Editing a Nanobody Against Flagellar FliJ

The surface that this nanobody covers is made mostly of two helical stretches, one near each end of the target chain, with charged and nonpolar side chains lying side by side. The target is the flagellar FliJ protein from Nitrosomonadaceae, or possibly one domain of it.

Target sequence: MNPTVQSPKTIADHEALARRYENEAKIMLAKIQEQKILLEKYDEESNRYGQEAEKGIFNTHRLRGDDENYFFAKRAKDNKLKSQALIRSYEKLAEEIMSRAALHWKVVTESK

Starting nanobody: QVQLVESGGGLVRPGGSLRLSCAASGSISSINAMGWYRQAPGKQRELVARILSGGLTYYADSVKGRFTISRDNAKNAVYLQMNSLKPEDTAVYYCNADDENDPLVEYWGQGTQVTVSS

Modelled complex:
């Protein structure tokens, strides 16, 4: 295959790149949705185990399960923070990718 | 075939707000992205904002932070909330949609006039 003298940026090339970047951004959106589902799970776990740990504290005897409920509530909270950080990272990457798509769309639009 | 109908244009003072609407009808299952373009007299048509079927958006630098594009999939409609309007935003605003399966197929509305003047 003989490479071109330069990397031509025809209108069709710019349109293809714009659409490719848009597809990459949609992949980031899917990753965000996966993390949002996990956040709901971690929120539910954090609340549930936290409530069970509080019930154990109100008893005159501390049951062994109270320490486990505190541990699980803490773990759910830590996992929630991790998922929130991932969402922010994917959102930033999606915005950067969409900005690249927009540059190519600008070229396509100006040729019309 | 998809048909796009814009509404919500008008005359507004600088600093004011308008909300443009665009309703799609026809064979709407094939729409990938929707967006807004504008054209002032004697100028080229320019992209204002674009929203993908998945909800991701991007904006022209000149409107970022002032305009917000949104999409109602149940109504097959796209909206442009325009805040802090400036005289340079005066233009005919066109709704645009493209086909998910054929990148050469685009649909255009007839346009709605937005005038920002004292």
């Amino acid at each position: 295959m003989n490479p071109t003298v330069q990397s031509p940026k025809t209108i069709a090339d710019h349109e293809a790149l714009a659409r490719r970047y848009e597809n990459e951004a949609k992949i980031m959106l899917a990753k965000i949705q996966e993390q949002k589902i996990l956040l709901e799970k971690y929120d539910e776990e954090s609340n549930r185990y936290g409530q069970e740990a509080e019930k154990g504290i109100f008893n005159t005897h501390r049951l062994r399960g109270d320490d486990e409920n505190y541990f699980f509530a803490k773990r759910a909270k830590d996992n929630k923070l991790k998922s929130q950080a991932l969402i922010r990272s994917y959102e930033k990457l999606a915005e950067e990718i969409m900005s690249r798509a927009a540059l190519h769309w600008k070229v396509v639009t100006e040729s019309k | 075939q998809v048909q796009l109908v814009e509404s919500g244009g008008g005359l507004v003072r600088p600093g004011g707000s308008l909300r443009l609407s665009c309703a799609a009808s026809g064979s709407i299952s094939s729409i990938n992205a929707m967006g807004w373009y504008r054209q002032a007299p004697g100028k080229q048509r320019e992209l204002v904002a674009r929203i993908l079927s998945g909800g991701l958006t991007y904006y022209a630098d000149s409107v970022k932070g002032r305009f917000t594009i949104s999409r109602d999939n149940a109504k097959n409609a796209v909206y442009l909330q325009m805040n802090s309007l400036k005289p340079e935003d005066t233009a005919v605003y066109y709704c645009n949609a493209d086909d998910e399966n054929d990148p050469l197929v685009e649909y255009w509305g007839q346009g709605t006039q937005v005038t920002v003047s004292s």

Nothing here is measured in a lab: every structure is computed, and every outcome is a prediction drawn from the modelled interface. Residues are numbered sequentially along each chain, not by an antibody scheme. Each mutant is built on the best design so far, called the incumbent, and compared with it. The first incumbent is the starting nanobody, which cannot be placed on the target with confidence.

Q: What happens when Y58F removes the hydroxyl from a tyrosine in the binder's CDR2?

A: The mutant ranks lower. Neither version has a reliable placement, so contacts cannot explain the drop. The starting design remains the incumbent.

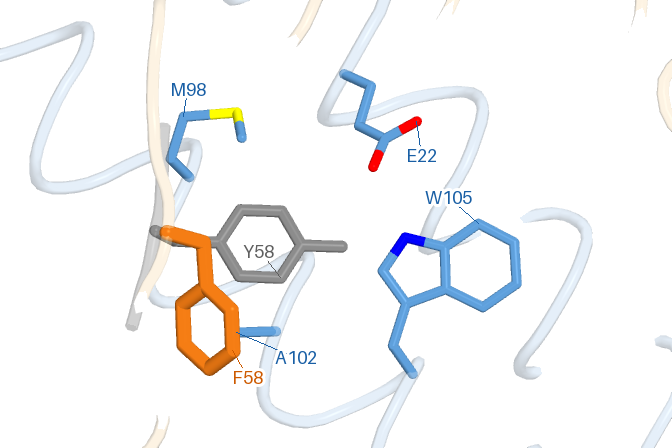
Y58F is shown near target E22, M98, A102 and W105, with the old side chain in gray, the new one in orange and target residues in blue. In every panel, a dashed line is a polar contact in that particular model; the text follows the consensus of the predictions, so the two can differ.

Q: How does G54V+P103F fare, with larger nonpolar side chains in CDR2 and CDR3?

A: Predicted binding is about the same. The binder's position stays uncertain, leaving no contacts to interpret, and neither edit is kept.

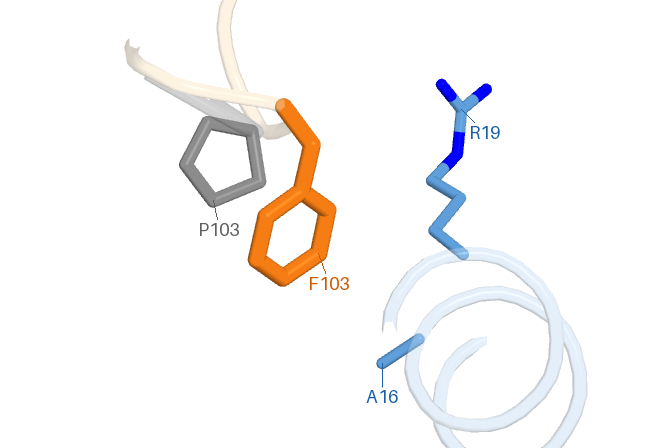
P103F is shown near target A16 and R19, with the old binder laid onto the new pose.

Q: What does P103G do, exchanging that CDR3 proline for glycine?

A: It is predicted to boost binding. The nanobody now settles into a definite pose, in which G103 just grazes target R19. So light a touch hardly explains the gain. More likely, replacing rigid proline with the most flexible residue lets the loop take a shape that fits. P103G is carried forward.

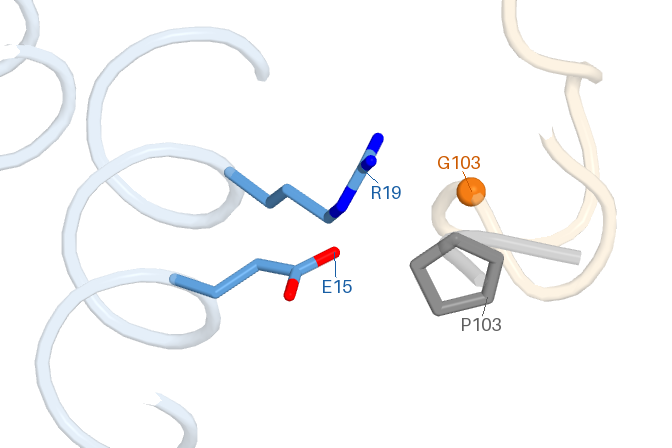
P103G is shown with target E15 and R19.

Q: Next door in CDR3, what follows from D102S?

A: The predicted effect is roughly neutral. Binder D102 hydrogen-bonds to target R19 through backbone, whereas serine makes no lasting contact with the target. That bond and the negative charge here both appear dispensable. The incumbent keeps D102.

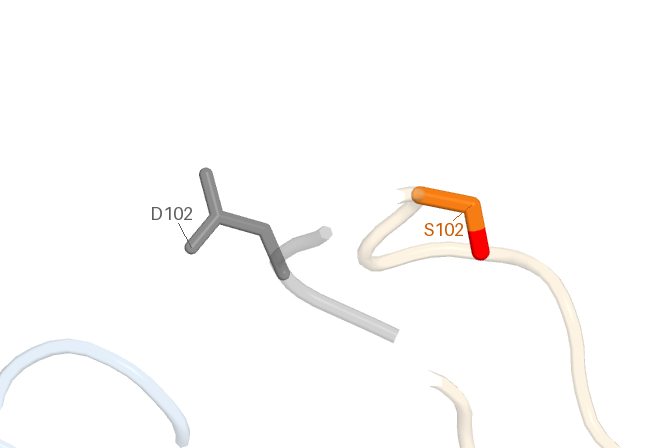
D102S is shown with the old binder laid onto the new pose and no target residue close enough to draw.

Q: R50K+D102E keeps the charge at a CDR2 site and a CDR3 site while altering both side chains. How does it rank?

A: It ranks far lower, and the pose becomes unreliable. In the incumbent, binder R50 forms a salt bridge with target E22 and lies against W105, despite the like charge of target R19 nearby. Lysine is shorter and lacks arginine's flat guanidinium group, so it may be unable to serve both partners. The tolerance of D102S casts suspicion on R50K, but a longer glutamate at 102 could cause trouble of its own. Both edits are dropped.

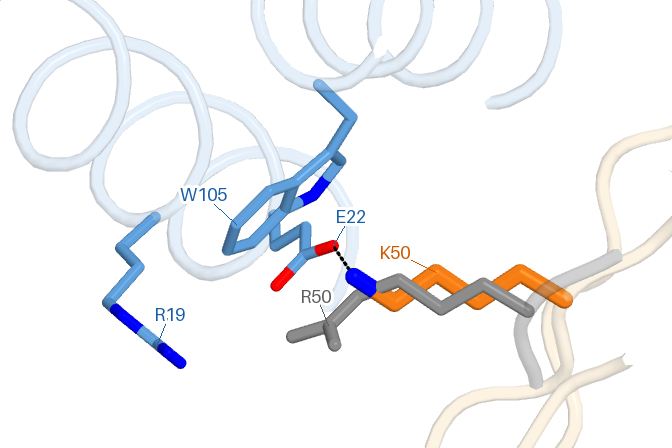
R50K is shown with target R19, E22 and W105.

Q: What is the effect of L56I, which swaps a CDR2 leucine for its isomer?

A: This mutant is predicted to bind worse. Binder L56 rests on a nonpolar patch formed by target A25, L29 and M98, and with isoleucine no dependable pose emerges. Isoleucine branches closer to the backbone, which may spoil either its reach into the patch or the turn of the loop. Leucine stays.

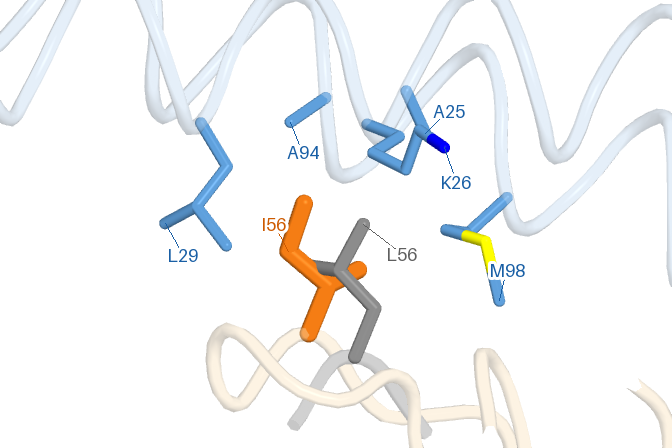
L56I is shown with target A25, K26, L29, A94 and M98.

Q: Back in CDR3, how does the added methyl group of G103A play out?

A: The predicted effect is negative. Glycine only brushes target R19, yet alanine leaves the placement in doubt, as proline did. This suggests that the loop needs glycine's backbone freedom or its lack of bulk. The incumbent is unchanged.

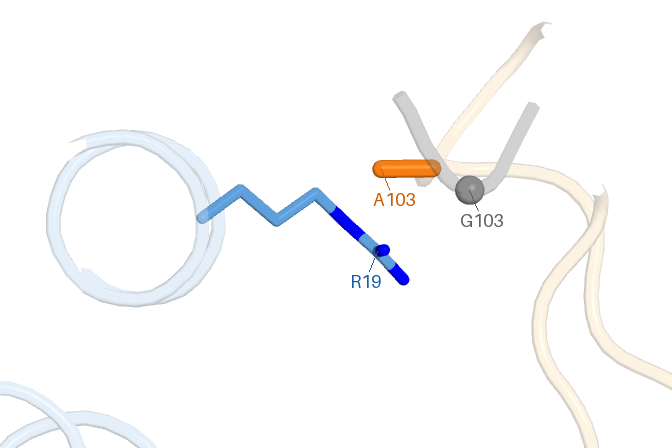
G103A is shown beside target R19, with the mutant laid onto the earlier design's pose.

Q: What comes of Y58I, putting a branched aliphatic chain in place of the CDR2 ring?

A: Predicted binding improves greatly. In the incumbent, binder Y58 hydrogen-bonds to target E22 and W105 and presses against M98, A102 and W105. Isoleucine gives up the hydrogen bonds and sits on target M98, A101 and A102, while binder L56 gains contact with target K26.

Since phenylalanine ranked lower in the starting design, simply losing the hydroxyl is an unlikely explanation. An aliphatic chain probably fits this nonpolar surface better than a ring does, letting CDR2 settle more closely. Y58I joins P103G in the incumbent.

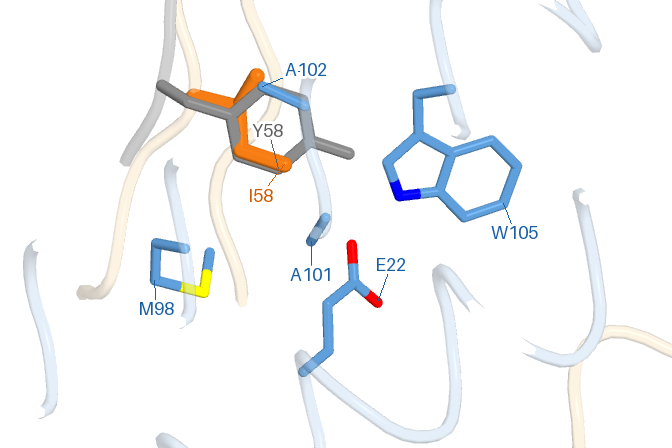
Y58I is shown with target E22, M98, A101, A102 and W105.

Q: Where does T57A+G103N land, with a smaller residue in CDR2 and a larger one in CDR3?

A: It lands lower in the ranking. Binder position 57 skims target M98 either way, and N103 now leans on target R19. Elsewhere, binder I58 picks up target W105 and binder D61 forms a salt bridge with target K106. However, binder Y37, L56 and I58 lose their hold on target T109, K26 and A101, respectively. New contacts evidently need not mean a better fit. The result agrees with a preference for glycine at 103, though the edits are not separated, and neither is retained.

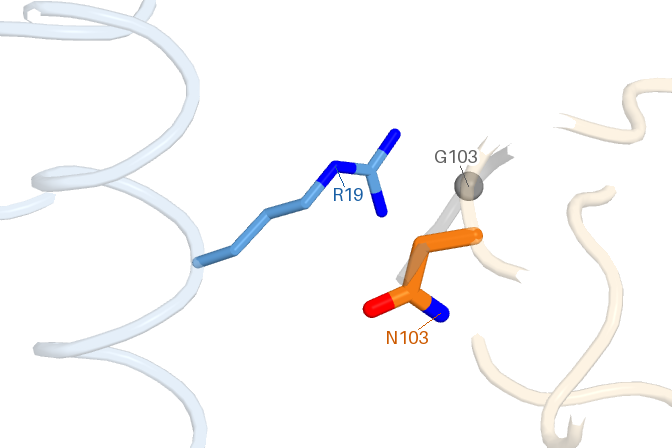
G103N is shown with target R19.

Q: What happens in CDR1 when N32G removes a side chain?

A: The edit is predicted to diminish binding. Binder N32 hydrogen-bonds to target K26, and glycine offers no steady replacement. Binder L56 also loses K26, while the backbone hydrogen bond to target R19 shifts from binder D102 to G103. The asparagine may help hold the lysine where CDR2 can pack against it. N32 remains.

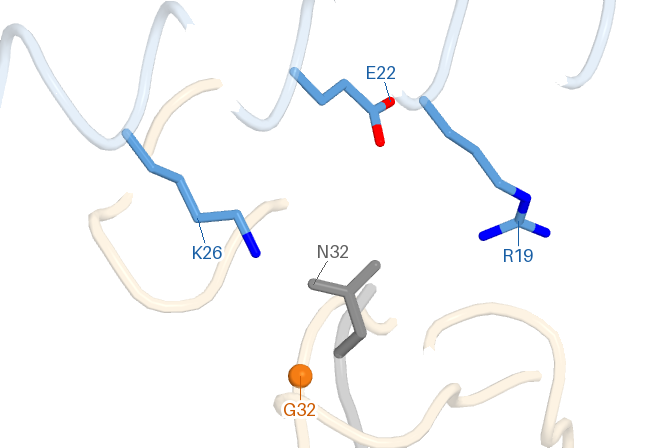
N32G is shown with target R19, E22 and K26.

Q: How does the binder respond to D98N, which turns a CDR3 acid into an amide?

A: Its predicted binding is much worse. Binder D98 makes a salt bridge with target R19, and the mutant has no trustworthy pose. Asparagine is nearly the same size and shape, so the missing charge is the likely cause. An acid here may also ease the repulsion between target R19 and binder R50. The edit is discarded.

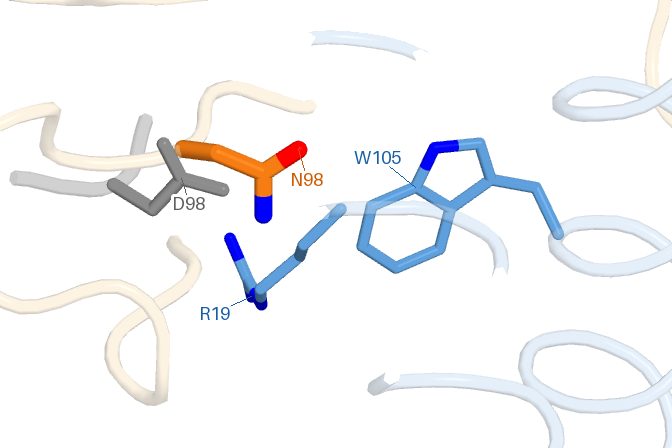
D98N is shown with target R19 and W105.

Q: N32E+L52K brings a negative charge into CDR1 and a positive one into CDR2. What is the outcome?

A: The predicted effect is strongly negative. The incumbent's N32 bonds to target K26, and its L52 nestles among target E22, K26 and M98, but the mutant cannot be docked with confidence. Although each new charge has an opposite charge within reach, lysine at 52 would bring a charge into a packed site beside target K26. That is a plausible cost, but the blame cannot be divided between the edits. Neither is kept.

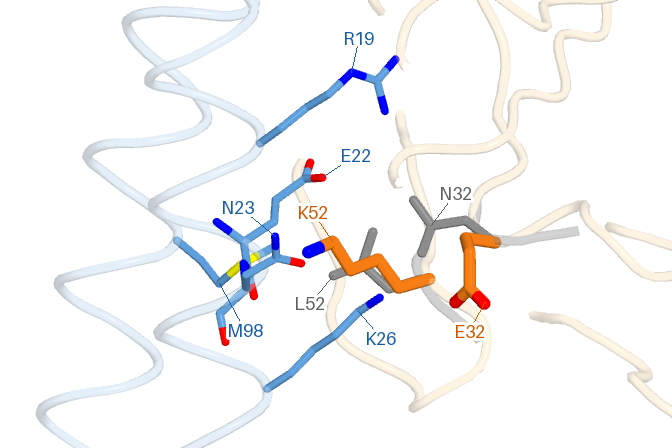
L52K and N32E are shown with target R19, E22, N23, K26 and M98, the mutant laid onto the earlier design's pose.

Q: What does shortening a CDR2 side chain with L56A do?

A: The mutant ranks far below the incumbent. Leucine spans target A25, K26, L29 and M98, whereas alanine reaches only M98. Binder I58 gains contact with target W105, apparently without making up the loss. Together with L56I, this suggests that the patch needs both the size and the shape of leucine, which stays.

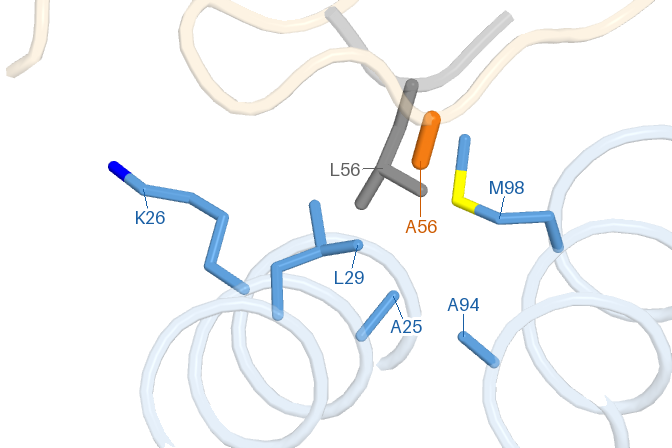
L56A is shown with target A25, K26, L29, A94 and M98.

Q: One residue along, how does T57N compare?

A: The ranking is essentially unchanged. Threonine and asparagine both make only glancing contact with target M98, so this position seems to contribute little. The incumbent keeps T57.

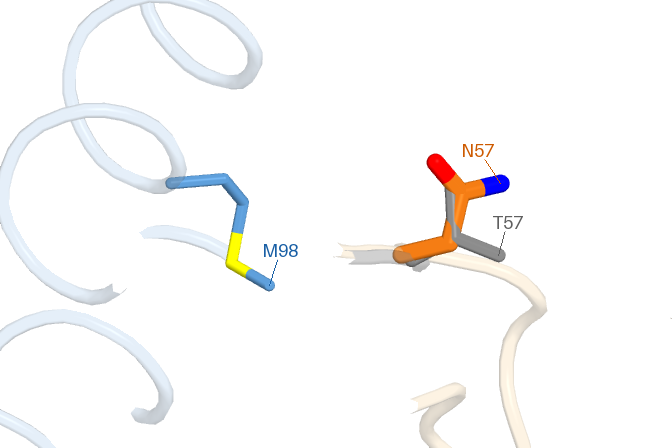
T57N is shown with target M98.

Q: What results from I58M+D98E, which lengthens a side chain in each of CDR2 and CDR3?

A: The pair is predicted to bind better. Binder M58 keeps isoleucine's contacts with target M98, A101 and A102 and extends to E22 and W105. Binder E98 preserves the salt bridge with target R19. In addition, binder R45 now packs against target T109, and binder D102 against R19. Flexible methionine may fill the site more fully while glutamate maintains the charge, but neither edit is tested alone. Both are carried forward.

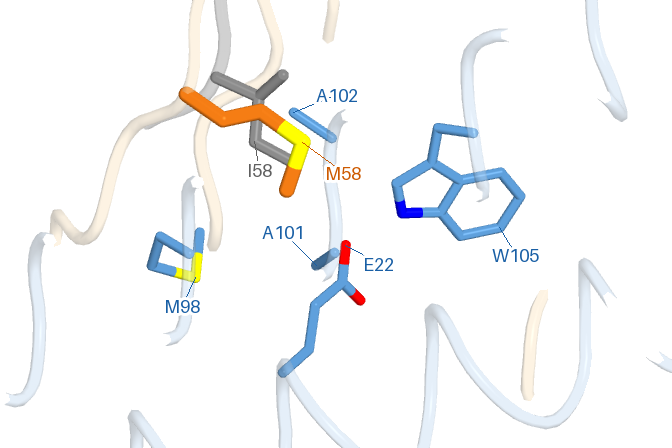
I58M is shown with target E22, M98, A101, A102 and W105.

Q: How does L56I+E98Y do, combining isoleucine in CDR2 with an aromatic residue in CDR3?

A: It is predicted to diminish binding sharply. The incumbent's L56 covers target A25, K26, L29 and M98, and its E98 pairs with target R19, while the mutant has no convincing placement. L56I already ranked lower on its own, and tyrosine removes the charge just as asparagine did, so both may contribute. The incumbent stands.

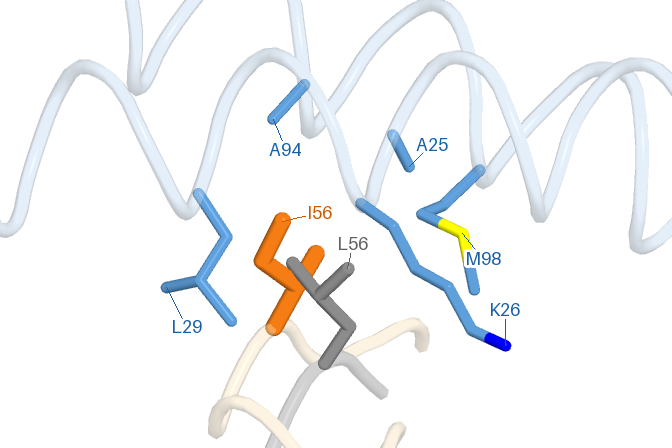
L56I is shown with target A25, K26, L29, A94 and M98.

The best design overall is therefore the I58M+D98E mutant, which differs from the start by Y58M+D98E+P103G. It ranks far higher than the starting nanobody and has a confidently predicted interface.

Final nanobody: QVQLVESGGGLVRPGGSLRLSCAASGSISSINAMGWYRQAPGKQRELVARILSGGLTMYADSVKGRFTISRDNAKNAVYLQMNSLKPEDTAVYYCNAEDENDGLVEYWGQGTQVTVSS

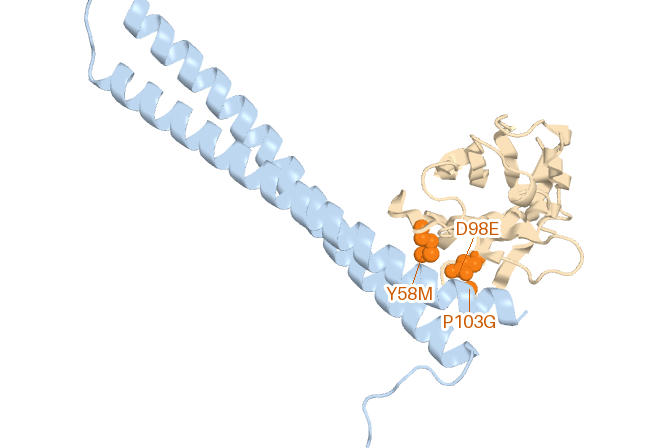
The whole final complex is shown with the target in pale blue, the binder in pale orange and the side chains that differ from the start as orange spheres.

Against this target, the predictions favor nonpolar CDR2 side chains gathered around target M98. That means leucine at binder 56 for the A25 and L29 patch, and an aliphatic residue, methionine or isoleucine, at binder 58 for A101 and A102. The final design also keeps leucine at 52. Its framework extends the interface, with binder Y37, R45 and L47 on target T109, L47 also on W105, and Q44 bonded to the backbone of E110, although no edit tests these positions.

Around this core, the predictions favor an acid at binder 98 for target R19, asparagine at 32 for target K26, and glycine at 103, probably for the shape of the loop. Arginine at 50, facing target E22 and W105, looks worth keeping, while positions 57 and 102 allow some variation. They disfavor a ring at 58, a shorter or beta-branched residue at 56, a neutral residue at 98, glycine at 32 and the larger residues tried at 103, as well as new charges introduced together at 32 and 52.